# Minibinder variants against a Marinococcus FeS cluster biogenesis domain-containing protein

The binder covered a patch of strands and an adjoining loop on the target, with a helix at one edge. The target was an FeS cluster biogenesis domain-containing protein from Marinococcus, and the binder was a helical minibinder of 82 residues.

Target sequence: MQIHVTDRAAEAIRGLGDNQTMTIAYEFTGGCQGLQEFQLHASPGTTPEVRAADEDTLHLIEPAPVLDYHPTLKWLLKNKNQTIANNIHLYEHTEA

Starting binder: SSMLSYDQIADIGIDIIKSKKISKKQVRNLLYLMRKQGDVILSLELIYDRVEEKMKDPKKGVKVFKKVVKIVNELMAEEANQ

Computed backbone of the complex, before any changes:
């Protein structure tokens, strides 16, 4: 499945560095097993790419997932039906 | 009861931003309407677009919009604790 990237998100990704791989994850935060949130992970790669961390994450964001970046609302994750998440926390990784 | 459209709700939002006074009560009423329509974040995006499109001083409008967003987040947090 292809994740669509808006022009605003593409510009924000380019600002992070060359050829960033962006991974959308849905993970537990803190010590509470019942609390999960969307996360965005940026890692250096060989070509620009946006992907889901796993198939379960894909199922949560379909159909027609979109990554967007809003000047005030920050990272947004949407699908055909609704806005799924806003102000998604970005984790930057420096591994080459 | 009749439902306001996303466009009608966004027009209410821009009127609040243009006012001289931003009150928590005004923002609470806006949040109620946005939730009743469905997608609060989409409504906020549409208000932002109108600030950029329609206001004489969009930079000032964006500052006020950020204040509205902060109040919306505060109100949603209060309701989650009830």
């Amino acid at each position: 499945m292809q994740i669509h990237v808006t022009d605003r998100a593409a510009e924000a990704i380019r600002g992070l560095g060359d050829n960033q791989t962006m991974t959308i994850a849905y993970e537990f935060t803190g010590g509470c097993q019942g609390l999960q949130e969307f996360q965005l992970h940026a890692s250096p790669g060989t070509t620009p790419e946006v992907r889901a961390a796993d198939e379960d994450t894909l199922h949560l964001i379909e159909p027609a997932p979109v990554l967007d970046y809003h000047p005030t609302l920050k990272w947004l994750l949407k699908n055909k039906n609704q806005t799924i998440a806003n102000n998604i926390h970005l984790y930057e990784h420096t591994e080459a | 009861s009749s439902m306001l459209s996303y466009d009608q709700i966004a027009d209410i939002g821009i009127d609040i931003i243009k006012s001289k006074k931003i009150s928590k009560k005004q923002v609470r009423n806006l949040l109620y309407l946005m939730r009743k329509q469905g997608d609060v974040i989409l409504s906020l995006e549409l208000i932002y677009d109108r600030v950029e499109e329609k206001m004489k001083d969009p930079k000032k409008g964006v500052k006020v919009f950020k204040k509205v967003v902060k109040i919306v987040n505060e109100l949603m947090a209060e309701e989650a604790n009830q």

In the starting model, binder Asp39 hydrogen-bonded to target Thr83. From binder helix 3, Ile41, Leu44, Glu45 and Tyr48 reached the target's strands and its loop from His70 to Leu73. Phe65 and Val69 met that loop from binder helix 4.

All structures and binding outcomes here were predicted from modeled interfaces, and none was measured. Each variant was compared with the baseline, the best design up to that point. All substitutions were in the binder.

## The binder's N-terminus and the target's Thr72

Our calculations indicated that S2P favored complex formation with the target. Position 2 lay in the binder's opening loop and made no lasting contact as serine or proline. Proline restricts the backbone and may have steadied this end, but the contacts did not explain the gain. S2P entered the baseline.

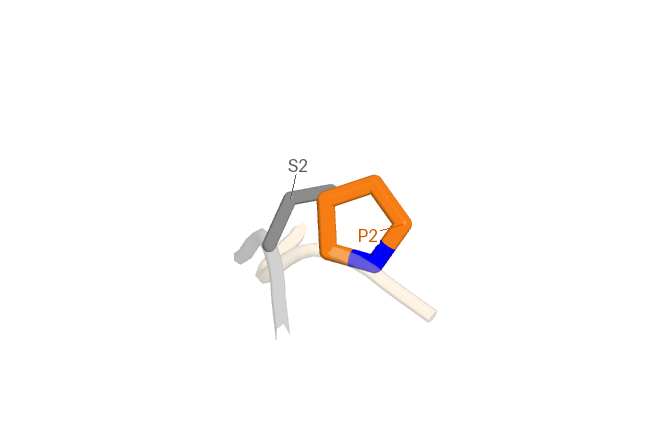
S2P, with the old side chain gray and the new one orange; target residues, blue in these close-ups, are too distant to appear here. Dashes in these pictures mark polar contacts in a single prediction; only those that persist from model to model count as bonds in the text.

Think of F65S as a large downgrade to predicted binding. Phe65 in helix 4 had rested against target Thr72, and with serine the complex could not be modeled reliably. A small polar side chain probably could not replace the ring's broad nonpolar surface. Phe65 stayed.

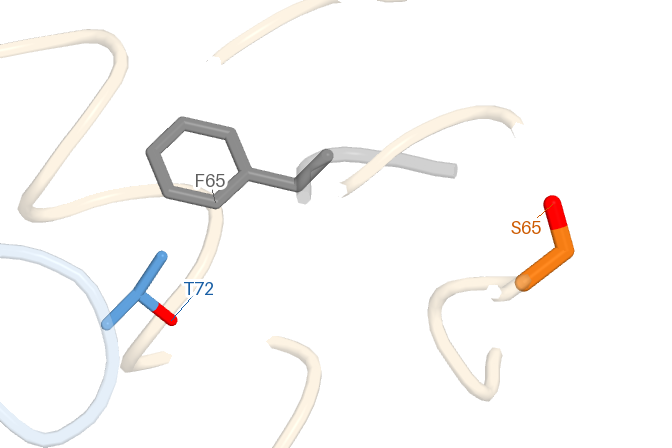
F65S laid onto the baseline pose, with target Thr72.

## Helices 3 and 4 around the target's loop

With S43A and E52L, the binder was predicted to bind much more tightly. Neither helix 3 position touched the target consistently, before or after. Alanine and leucine both suit helices, so the pair may have stabilized this one, though the contacts offered no explanation and neither substitution could be credited alone. Both were carried forward.

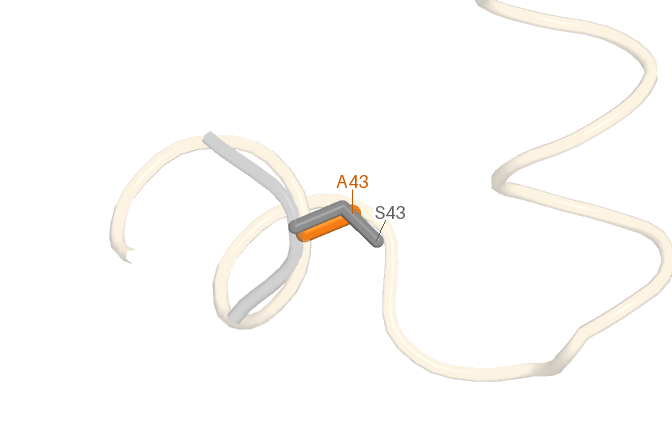
S43A, with no target residue near enough to draw.

Once L44V and V69Y were introduced, the binder was expected to bind far more loosely. Leu44 in helix 3 and Val69 in helix 4 had both leaned on target Leu73, and the variant had no dependable placement. A shorter side chain on one side and a much bulkier one on the other may have spoiled the hydrophobic fit. The pair was dropped.

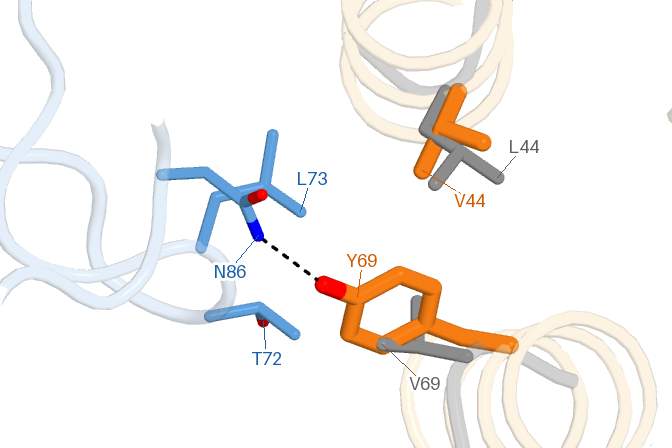
V69Y and L44V, with target Thr72, Leu73 and Asn86.

Our calculations indicated that K66Y strongly disfavored complex formation. Lys66 in helix 4 had only grazed target Thr72, yet tyrosine left the binder's position uncertain. So light a contact hardly explained the loss, although a rigid ring may have crowded the loop. The baseline was unchanged.

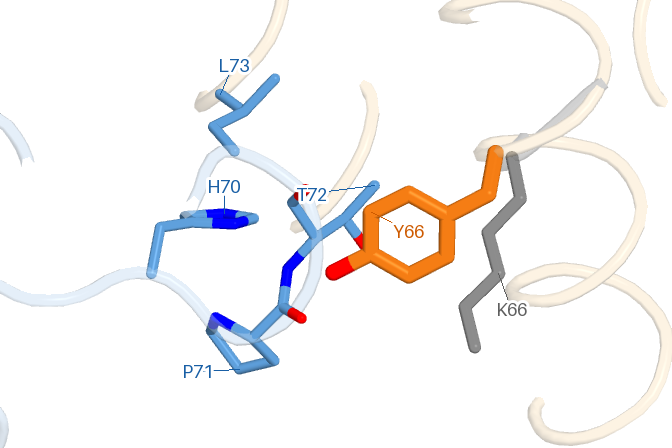
K66Y laid onto the baseline pose, with target His70, Pro71, Thr72 and Leu73.

Think of K66E with M76K as a predicted upgrade to binding. Glu66 brushed target Thr72 just as lysine had, and binder position 76, farther along helix 4, stayed clear of the target. The substitutions rearranged the charges on the helix, but no new contact accounted for the gain. Both joined the baseline.

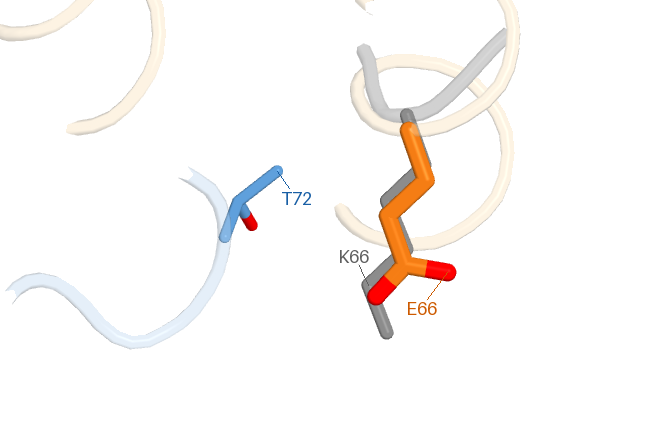
K66E beside target Thr72.

## The target's strands and the binder's periphery

With I41L and E45Y, the binder appeared in the models to bind far less tightly. Ile41 had nestled against target Thr83 and Asn86, while Glu45 had formed salt bridges with target Arg8 and Lys78, despite the like charge of target Asp68 nearby. No convincing complex emerged. Tyrosine cannot form those bridges and leucine has a different branching pattern, so either could have contributed. Neither was kept.

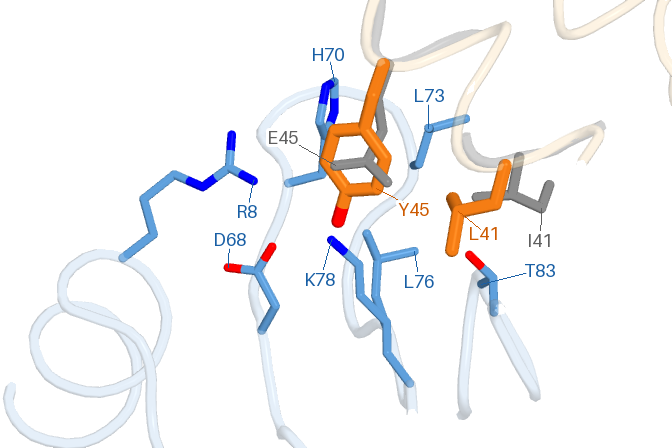
E45Y and I41L laid onto the baseline pose, with target residues including Arg8, Asp68, Lys78 and Thr83.

Once K20E was introduced, the binder was predicted to bind about as before. This binder loop position had no persistent target contact with either charge, which probably explained the indifference. The baseline retained Lys20.

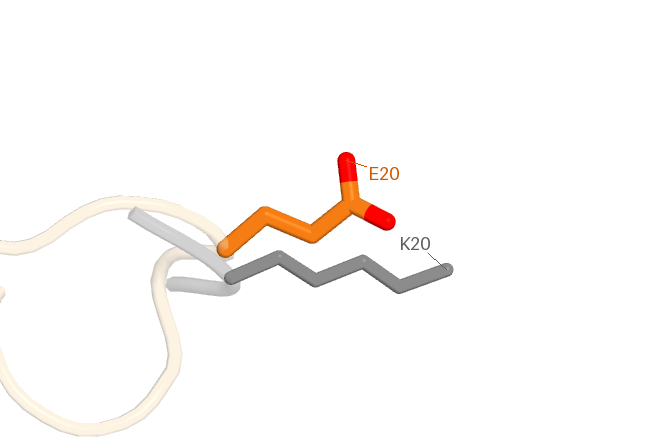
K20E, with no target residue close enough to show.

Our calculations indicated that V64L with K76M was roughly neutral toward complex formation. Neither helix 4 position engaged the target in either form. The first substitution was a modest hydrophobic exchange, and the second restored the starting methionine. The pair was not adopted.

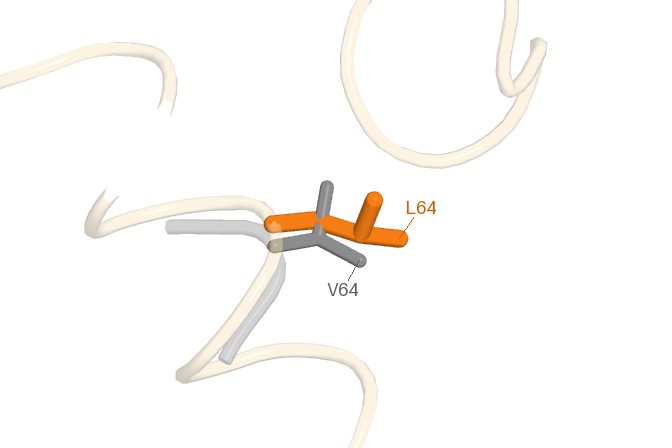
V64L, with no target residue within drawing range.

## Helix 3 from His70 to Asn86 of the target

Think of E45Q with Y48F as a major downgrade to predicted binding. Glu45 had paired with target Arg8 and Lys78, and Tyr48 had lain against target His70 and Pro71. The variant could not be placed with confidence. Both substitutions largely preserved shape, which suggested that the glutamate's charge, the tyrosine's hydroxyl or both mattered. The baseline stood.

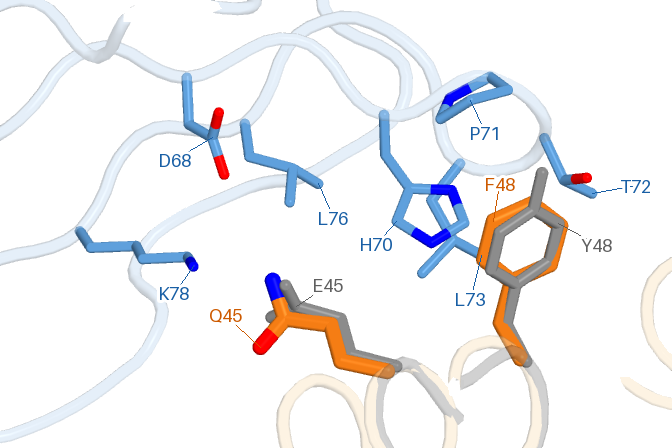
E45Q and Y48F laid onto the baseline pose, with target residues including Asp68, His70, Pro71 and Lys78.

With I41N and V62D, the binder was predicted to bind much less tightly. Ile41 had covered target Thr83 and Asn86, and Val62 in helix 4 had just skimmed target Thr72. The models gave no trustworthy arrangement. Both substitutions replaced hydrocarbon with polar groups, which are costly to bury without partners, and either may have been responsible. Both were discarded.

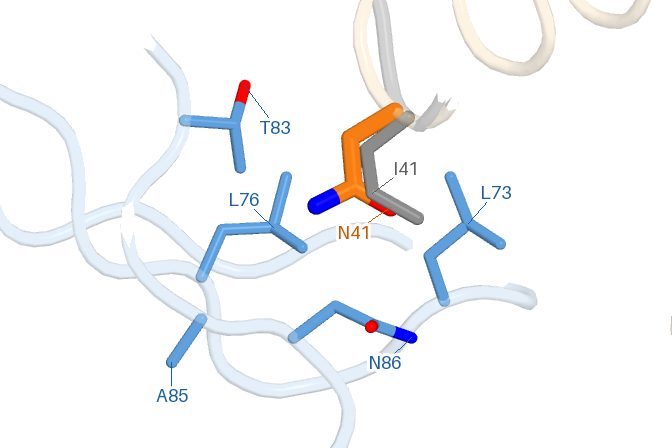
I41N laid onto the baseline pose, with target Leu73, Leu76, Thr83, Ala85 and Asn86.

Once E45D and Y48K were in place, the binder was expected to hold the target far more loosely, and its placement became unclear. Aspartate kept the negative charge but may have been too short to bridge target Arg8 and Lys78. Lysine lacked the flat ring that Tyr48 had presented to target His70 and Pro71. The effects could not be separated, and the pair was set aside.

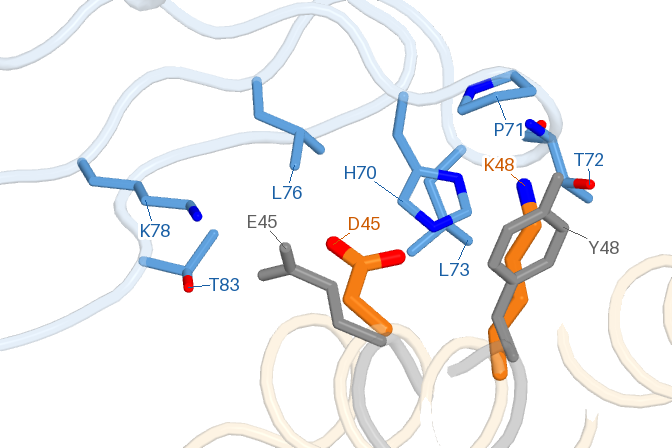
E45D and Y48K laid onto the baseline pose, with target residues including His70, Pro71, Lys78 and Thr83.

## Helix 4 and the target's His70 to Leu73 loop

Our calculations indicated that F65E with E66D heavily disfavored complex formation. Phe65 had sat against target Thr72 with Glu66 at the fringe of that contact, and no reliable complex remained. Losing the ring was a plausible cause, given the earlier F65S result, although aspartate is also a poorer helix former than glutamate. Neither went forward.

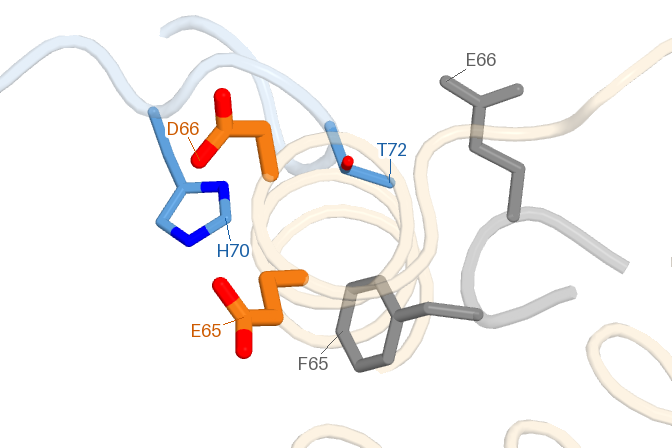
F65E and E66D laid onto the baseline pose, with target His70 and Thr72.

Think of Y48F with V69T as a steep downgrade to computed binding. Tyr48 had contacted target His70 and Pro71, and Val69 in this baseline touched both Thr72 and Leu73. The variant found no well-defined position. It removed a hydroxyl from one contact and added one to a largely nonpolar contact at the other. Y48F had now appeared in two weak variants, but never alone. The pair was rejected.

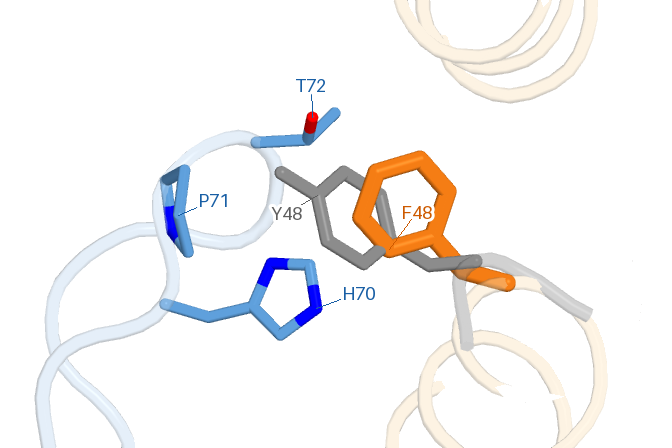
Y48F laid onto the baseline pose, with target His70, Pro71 and Thr72.

With K76M alone, the binder appeared in the models to bind about as tightly. Neither side chain at this helix 4 position kept contact with the target. Because this reversion undid M76K at no clear cost, K66E was probably the main source of that pair's earlier gain. Lys76 remained in the baseline.

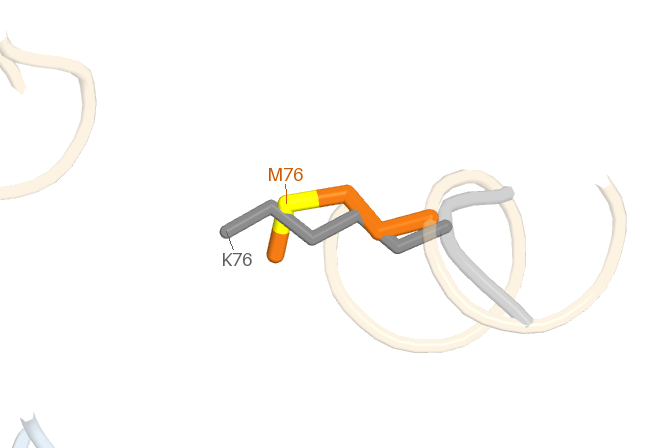
K76M, with no target residue near enough to appear.

Once Y48T and V69Y were introduced, the binder was predicted to bind far more weakly, with no credible docked arrangement. Threonine was probably too short to cover target His70 and Pro71 as Tyr48 had. Tyrosine may have been too large for Val69's place beside target Thr72 and Leu73. Neither was tested alone, and neither was retained.

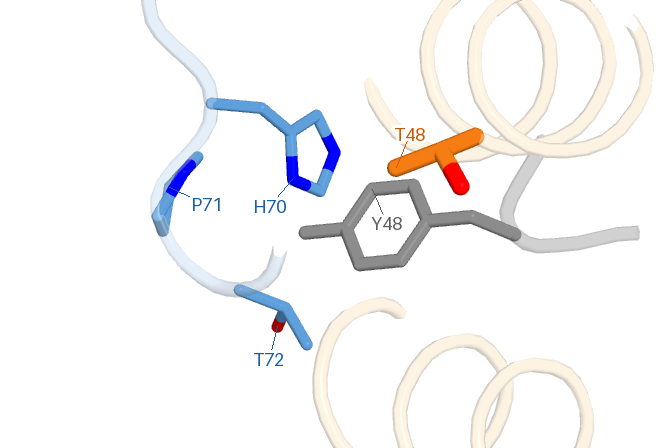
Y48T with target His70, Pro71 and Thr72.

## Helix 3 beside the target's Leu73 and Thr83

Our calculations indicated that I41M strongly disfavored complex formation. Methionine preserved the isoleucine's contacts with target Thr83 and Asn86 and also reached target Leu73, so lost contacts did not explain the result. Isoleucine's compact shape, branched close to the backbone, may have fitted better than a long, flexible chain. Touching more of the target did not guarantee better predicted binding, and Ile41 stayed.

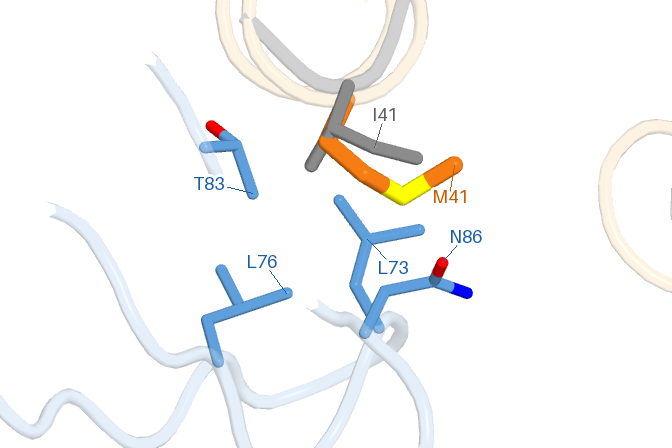
I41M with target Leu73, Leu76, Thr83 and Asn86.

Think of L44G with E45T as a large predicted downgrade to binding. Leu44 had pressed against target Leu73 and Glu45 had bridged target Arg8 and Lys78, but this variant could not be positioned reliably. Glycine removed the hydrophobic side chain and may have loosened helix 3, while threonine lacked the glutamate's charge and reach. The baseline was kept.

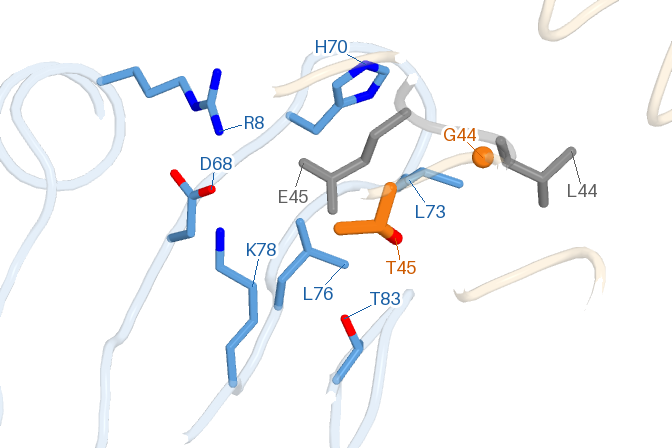
E45T and L44G, with target residues including Arg8, Leu73, Leu76 and Lys78.

## What this target wants from a binder

The best design carried S2P, S43A, E52L, K66E and M76K. It was predicted to bind far better than the starting binder, through a confidently modeled interface that retained the original main contact residues.

Final binder: SPMLSYDQIADIGIDIIKSKKISKKQVRNLLYLMRKQGDVILALELIYDRVLEKMKDPKKGVKVFEKVVKIVNELKAEEANQ

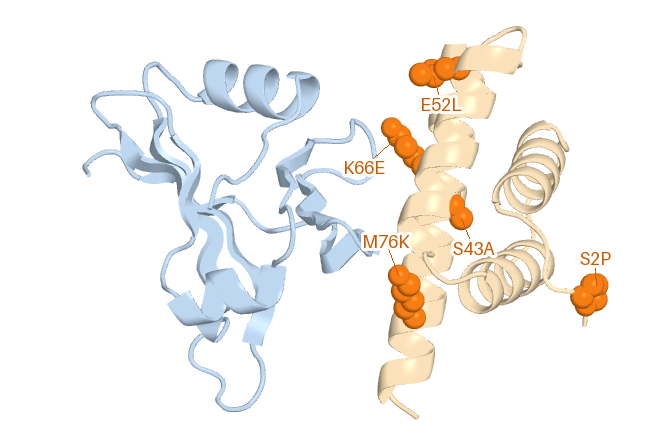
The final complex, with the target pale blue, the binder pale orange and side chains that differ from the start as orange spheres.

The predictions favored isoleucine at binder position 41 against target Thr83 and Asn86, and an aromatic ring at 65 against target Thr72. Single substitutions supported both preferences. They also favored the aliphatic Leu44 and Val69 around target Leu73, Tyr48 over target His70 and Pro71, and the long, acidic Glu45 toward target Arg8 and Lys78, although these positions were only changed in pairs. Binder Asp39 hydrogen-bonded to target Thr83, including its backbone, and was never varied.

The predicted gains came from the rim and beyond: proline at binder position 2, alanine and leucine together at 43 and 52, and probably glutamate at 66. The predictions argued against tyrosine at 66, methionine at 41 and the loss of the ring at 65. More broadly, they favored leaving the size, charge and polarity of the central side chains intact, since even conservative pairs of substitutions there sharply weakened modeled binding.